Interviewer: The target is the cyclophilin-like domain-containing protein from Barnesiella viscericola.

Target sequence: MMKPLIATALAILFAMSSGWAFTACDRNDEPTSVSSNSGNTPDDNDNDNDNPKTPDAMTLNMTIGNSTFTITLADNTTAQAFADLLPLRLNMSELNGNEKYIYLAQSLPSQPTSPGTIQTGDLMLYGSTCIVLFYESFSTSYRYTRIGRVDNPAGLAAAVGSGSVTVSFER

Starting binder sequence: MELSEEEREWFIKLLSLLAEKDYEALSQYVSEILEKNIEFLKKVSEYLKNSPYYKLKEGGEAWRHFYNMIENAYQVYEQKKRQ

Predicted structure:
Amino acid sequence: MMKPLIATALAILFAMSSGWAFTACDRNDEPTSVSSNSGNTPDDNDNDNDNPKTPDAMTLNMTIGNSTFTITLADNTTAQAFADLLPLRLNMSELNGNEKYIYLAQSLPSQPTSPGTIQTGDLMLYGSTCIVLFYESFSTSYRYTRIGRVDNPAGLAAAVGSGSVTVSFER
Amino acid sequence: MELSEEEREWFIKLLSLLAEKDYEALSQYVSEILEKNIEFLKKVSEYLKNSPYYKLKEGGEAWRHFYNMIENAYQVYEQKKRQ
């Protein structure tokens, strides 16, 4: 084993542990008051595809500790690909006091859009591998692909707590 | 941890991606390694969990996140094997 490789690995490890204050590892949250881009991307693709109450809409069970929630999946290929991975037990990390996230070791279909406002219970894909569970509502300029939404998010923030949390998803 | 020459190259690249905070690239690289050598990733996850950096309240979050990424990758891999 070459000493330069060990020294390089140790320097990387040291930088990660001591300078981690810059870590907004998924995004800078200083959303420059650039409100949602009022760009010119119209258009109507799937307005009628959202069937908010259809009986054959796919739902998931999400369990956190002793709390169980139901999630209605979005009607898109990303949500279907996520559902095809289930069951999953994800150890999710905390960010910003409003979301839990985990980068998976595989990509899902991604078609990012700007939601403008995150709602408590939103389940989103950031990039192509990052699963994000939001437990607060807030405005954002970031882009996500929708996976689904928790039907009744009452108690979700208490269930996920302030640190890392294990979240189970089942069909 | 005892690593072959190829495993050392993988390990250095994993650590470089983690240090750059390129988590999407890191997750994709873990997926590639998982297909080639799951036992190496098991060595990595044990190394991460036993490192003093894993337990740091400040600065240990990325270390723990990487560990959890590997453990979640095992779940997906094992489920695909049972199909």

All structures and binding changes here are computed predictions, not measurements.

The first step is W63Y. In the binder's fourth helix, W63 rests against target L13 and M16. Does tyrosine improve the fit?

Designer: No, predicted binding worsens, and the starting design stays. The variant has no reliable placement on the target, so I can only suggest that this arrangement needs tryptophan's larger nonpolar surface.

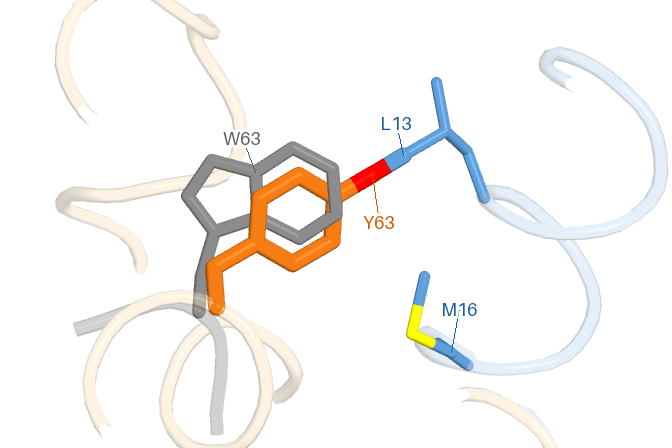
W63Y beside target L13 and M16, with the old side chain gray, the new one orange and target residues blue. Throughout, dashed lines are the polar contacts of just the one model drawn; the description keeps to bonds found in a majority of the models.

Interviewer: Binder Y23, in the second helix, lies against target Y103. Is Y23W likely to harm binding?

Designer: No, it is predicted to be neutral, and is not kept. The binder shifts, but tryptophan still meets Y103, suggesting that either ring can supply this contact.

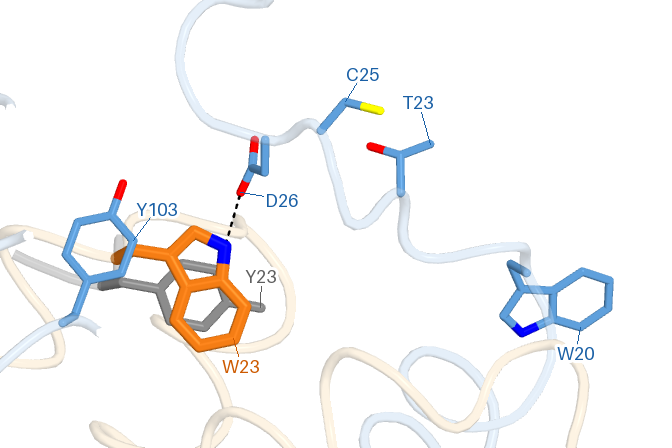
Y23W with target residues including W20 and Y103.

Interviewer: Near the end of the fourth helix, binder Q79 touches target P87 and hydrogen-bonds to its backbone. How does Q79N look?

Designer: Promising: predicted binding improves, making this the running best. Asparagine bonds to the backbones of both target L85 and P87. Its side chain is one carbon shorter, which may place the amide better between the two.

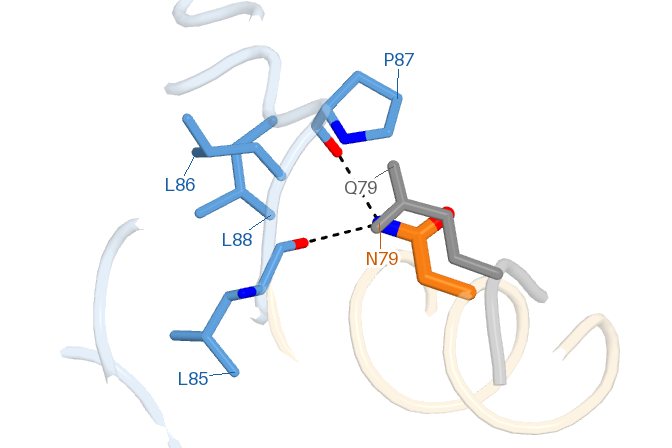
Q79N beside target L85, L86, P87 and L88.

Interviewer: Binder S31, in the second helix, touches target A105 and hydrogen-bonds to its backbone. How is binding affected by S31V?

Designer: Negatively, in the prediction, so serine stays. Valine still touches A105 but has no hydroxyl for the bond. That loss probably matters here, even though binder N72 picks up a bond to the same residue's backbone.

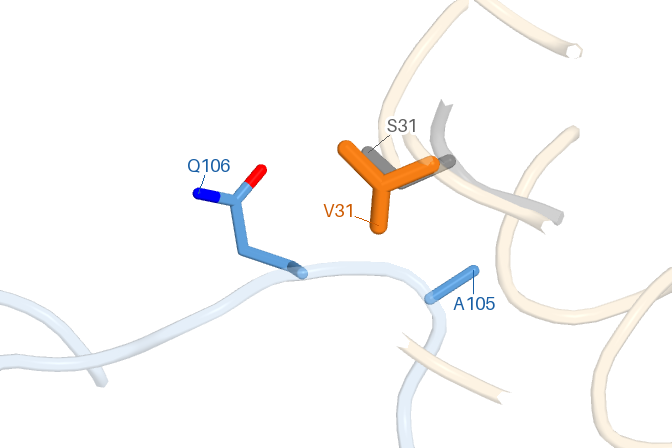
S31V beside target A105 and Q106.

Interviewer: Binder L3, in the opening loop, leans on target L5. Should the L3D variant bind worse than the running best?

Designer: No, it is expected to bind about the same, and leucine stays. Aspartate only grazes L5, so that nonpolar contact seems to contribute little.

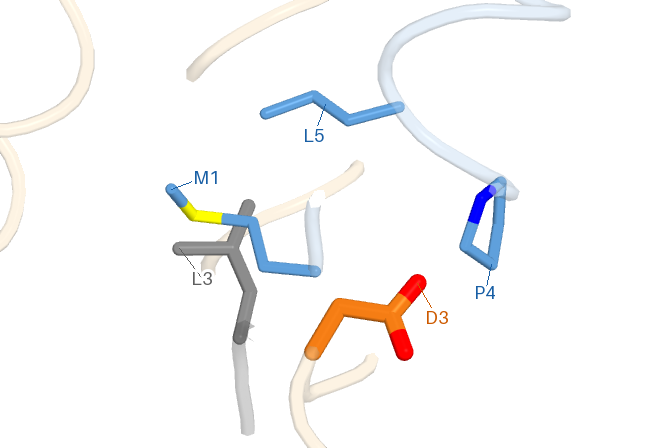
L3D near target M1, P4 and L5.

Interviewer: Binder N68, in the fourth helix, sits against target N91. Does the N68D variant bind less or more tightly than the running best?

Designer: Far more tightly, by prediction, and the mutation is carried forward. Aspartate adds a hydrogen bond to N91, plausibly because a carboxylate is a strong acceptor for an amide. The binder also shifts, and its H65 gains a bond to target Y101 and contact with Y103, so the benefit may be spread across the interface.

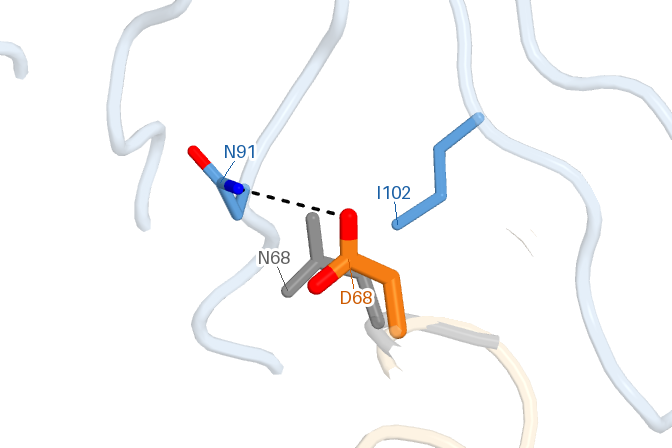
N68D with target N91 and I102.

Interviewer: Binder E24, in the second helix, hydrogen-bonds to both the side chain and backbone of target S128. Does E24Q improve complementarity?

Designer: No, modelled binding worsens sharply, so glutamate stays. Glutamine keeps only the side-chain bond, and the binder moves, losing its bonds from S27 to target L104 and from H65 to target Y101. The charged carboxylate may suit this target loop better than a neutral amide does.

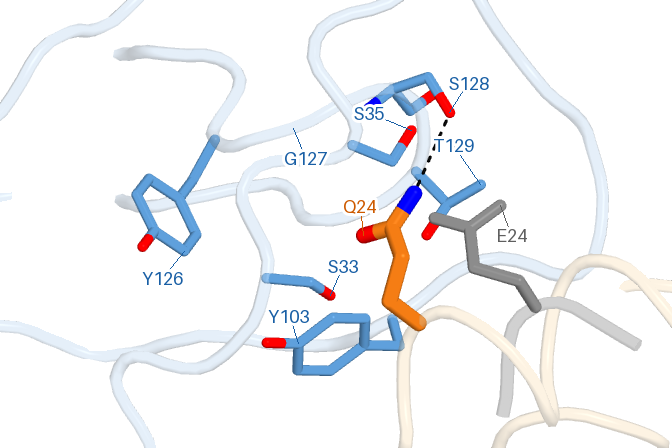
E24Q with target residues including G127, S128 and T129.

Interviewer: Binder Q75, in the fourth helix, lies along target L88 and R89 and bonds to the R89 backbone. Is Q75L likely to be harmful?

Designer: Yes, the predicted harm is large, and the mutation is dropped. Leucine only brushes target P87, L88 and R89, and the binder shifts. This strand's backbone seems to need a polar partner, and leucine's side chain cannot hydrogen-bond.

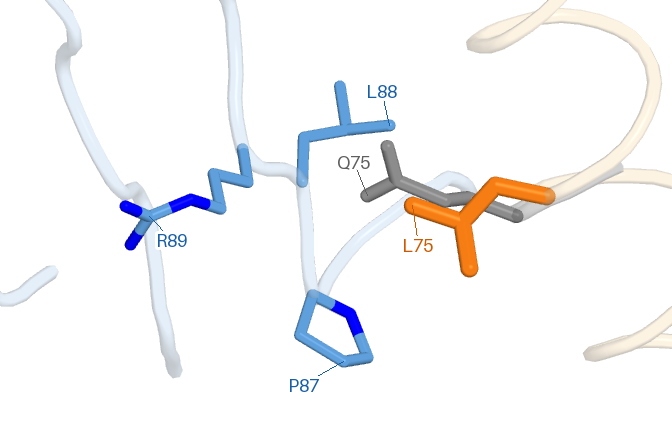
Q75L beside target P87, L88 and R89.

Interviewer: Binder S27, in the second helix, bonds to the backbone of target L104 and touches A105. How does S27G look for binding?

Designer: Promising: computed binding improves, and this becomes the running best. Glycine hardly reaches A105, and binder E24 and S31 lose their bonds to the target backbone. Meanwhile, binder L3 meets target M2 and E24 meets target T129. Removing the side chain may let the surfaces settle, but the contacts don't clearly explain the gain.

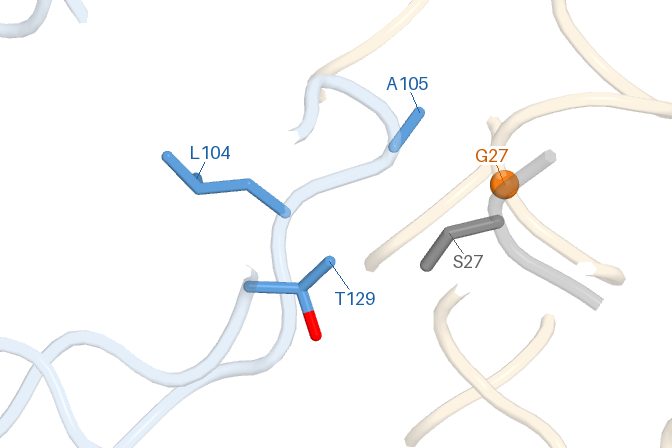
S27G near target L104, A105 and T129.

Interviewer: Binder F11, in the first helix, has no consistent contact with the target. How does F11H affect binding?

Designer: Very negatively, as modelled, so phenylalanine stays. Histidine touches target A9, but binder L3 leaves target M2 and binder D68 loses its bond to target N91. Perhaps phenylalanine supports the binder's own packing in a way a more polar ring cannot.

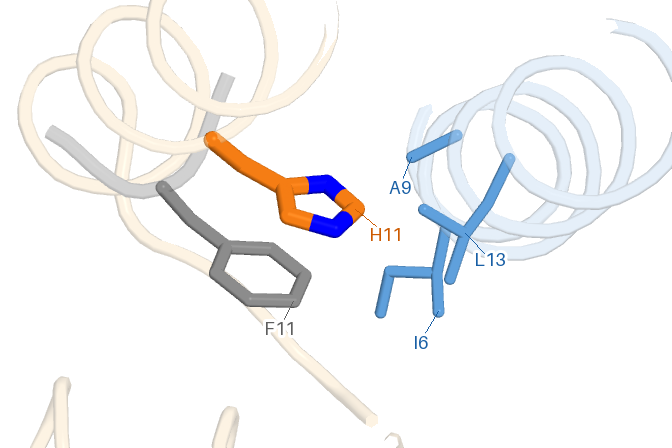
F11H near target I6, A9 and L13.

Interviewer: In the same helix, binder L15 just grazes target L13. Should L15W bind worse than the running best?

Designer: No, the prediction is about the same, and leucine stays. Tryptophan makes fuller contact with L13, while binder K21 loses touch with target A21. The changes may offset each other, or both may matter little.

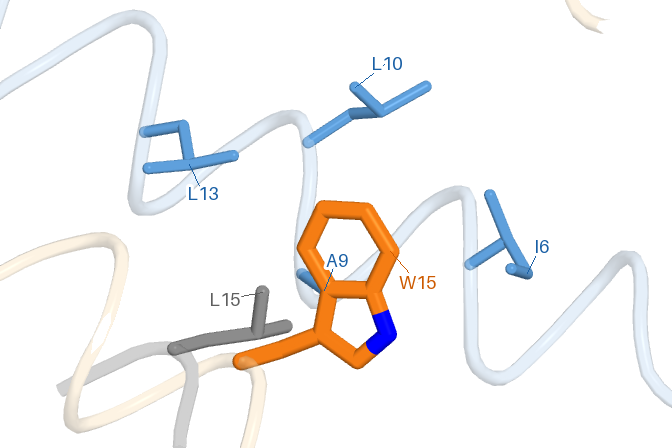
L15W with target I6, A9, L10 and L13.

Interviewer: Binder S4, in the opening loop, has no regular partner on the target. Does S4D bind less or more tightly?

Designer: About equally, by prediction, so it is not adopted. Aspartate finds no partner either, which probably explains why the added charge makes little difference.

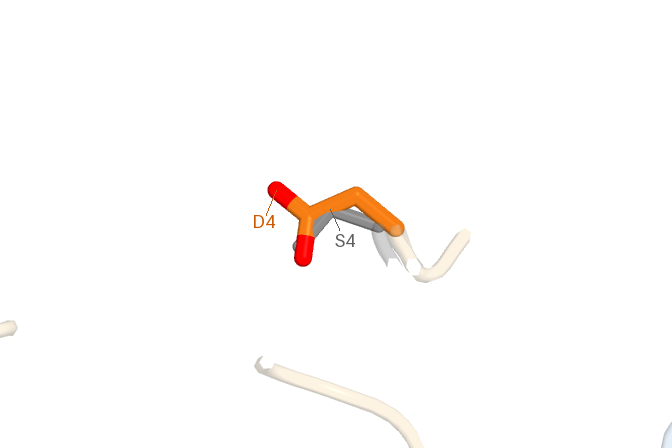
S4D, with the old binder laid onto the new pose and no target residue close enough to draw.

Interviewer: Next is W63Y on the current running best, where binder W63 makes no lasting target contact. Does it improve the fit?

Designer: No, predicted binding is essentially unchanged, and tryptophan stays. Tyrosine meets target L13, while binder L3 loses target M2. The earlier penalty comes from a design where tryptophan touches the target, so this mutation's cost seems to depend on the surrounding interface.

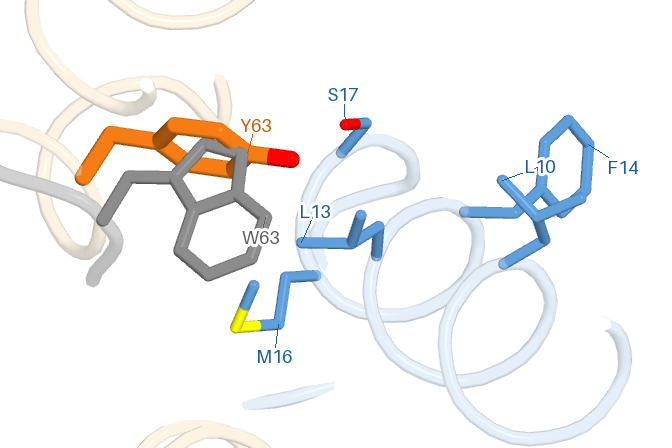
W63Y with target residues including L13, M16 and S17.

Interviewer: Binder Y23 still rests on target Y103. Is Y23T likely to hurt?

Designer: No, it is modelled as neutral, and is not kept. Threonine touches target W20, Y103 and T129 and bonds to T129, but losses elsewhere include the bond from binder D68 to target N91. Tyrosine, tryptophan and threonine all reach Y103, so a ring appears unnecessary.

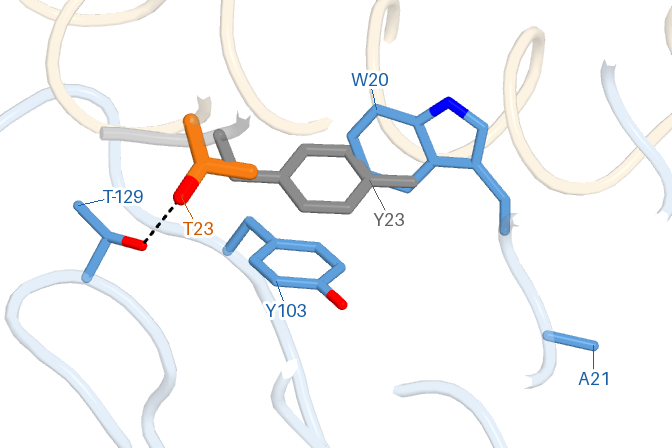
Y23T with target W20, A21, Y103 and T129.

Interviewer: Binder G59, in a loop, lightly brushes target F22. How does G59I look?

Designer: Poor; predicted binding deteriorates greatly, and glycine stays. No dependable bound arrangement emerges, so there are no contacts to interpret. The loop may need a backbone shape or tight spacing that bulky, branched isoleucine cannot manage.

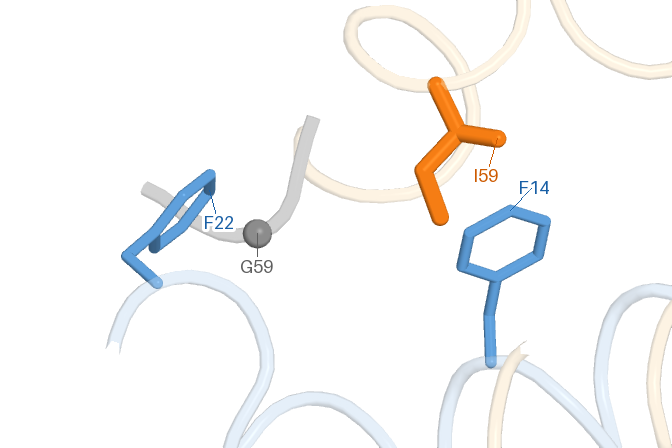
G59I laid onto the earlier design's pose, near target F14 and F22.

Interviewer: In the loop after the first helix, binder K21 lies against target W20 and A21. What does K21E do to binding?

Designer: Very little, in the prediction, so lysine stays. The binder shifts and glutamate meets target L5 and F22 instead. Tolerance of a charge reversal suggests that the positive charge is not essential.

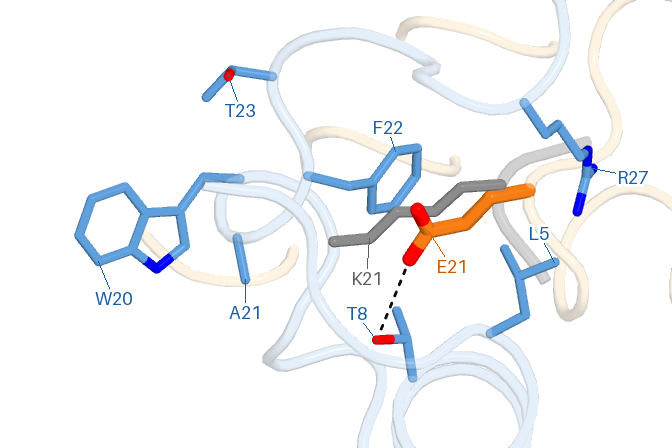
K21E with target residues including L5, W20, A21 and F22.

Interviewer: Binder L18, in the first helix, has no persistent target contact in this design. Should L18I bind worse than the running best?

Designer: Yes, it is predicted to bind worse, and is set aside. Isoleucine makes no steady contact either, yet the binder moves, losing its D68 bond to target N91 and its M69 contact with target L104. Branching close to the backbone may disturb how the helix packs.

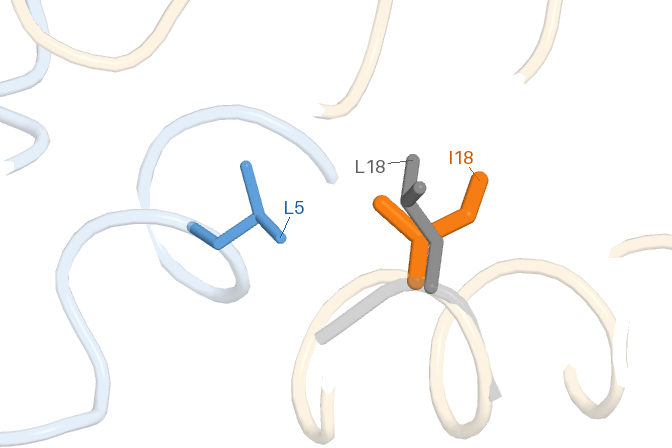
L18I near target L5, with the old binder laid onto the new pose.

Interviewer: Binder R8, also in the first helix, rests against target L5. Does R8Y bind less or more tightly?

Designer: About equally, as computed, so arginine stays. Tyrosine touches both target L5 and I6, but the binder loses contacts with target M2 and A21 and its D68 bond to target N91, possibly cancelling any gain.

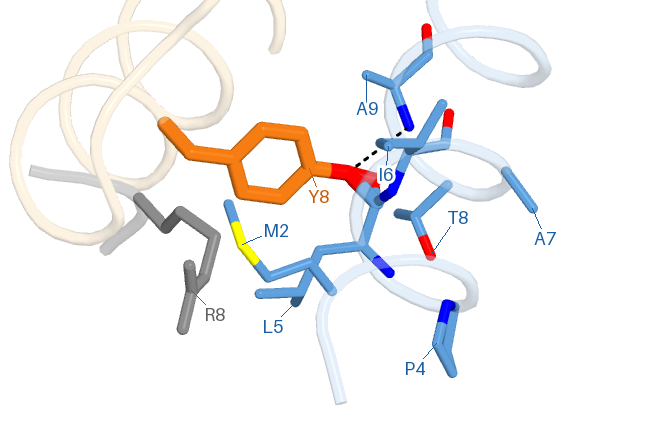
R8Y with target residues including M2, L5 and I6.

Interviewer: Which design comes out best overall?

Designer: The one carrying Q79N, N68D and S27G. It is predicted to bind far better than the start, with a confidently modelled interface.

Final binder sequence: MELSEEEREWFIKLLSLLAEKDYEALGQYVSEILEKNIEFLKKVSEYLKNSPYYKLKEGGEAWRHFYDMIENAYQVYENKKRQ

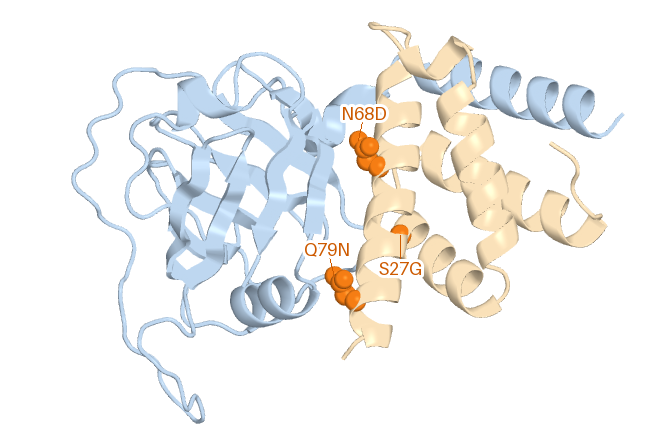
The whole final complex, with the target pale blue, the binder pale orange and the side chains that differ from the start as orange spheres.

Interviewer: What does this target want from a binder?

Designer: The predictions favor well-placed polar groups along the binder's fourth helix: aspartate at 68 facing target N91, glutamine at 75 for the target's R89 backbone, and asparagine at 79 for its L85 and P87 backbones. Binder H65, M69, N72 and V76 also meet the target between Y101 and Q106, though no step tests them. In the second helix, the predictions favor glutamate at 24 for target S128, glycine at 27, and serine over valine at 31, while position 23 accepts several side chains against target Y103.

They argue against neutralizing binder E24 or making Q75 nonpolar, and show no gain from larger aromatic side chains at 8 or 15. They also favor keeping binder F11, L18 and G59: these make little direct contact with the target, yet the mutation tried at each weakens predicted binding.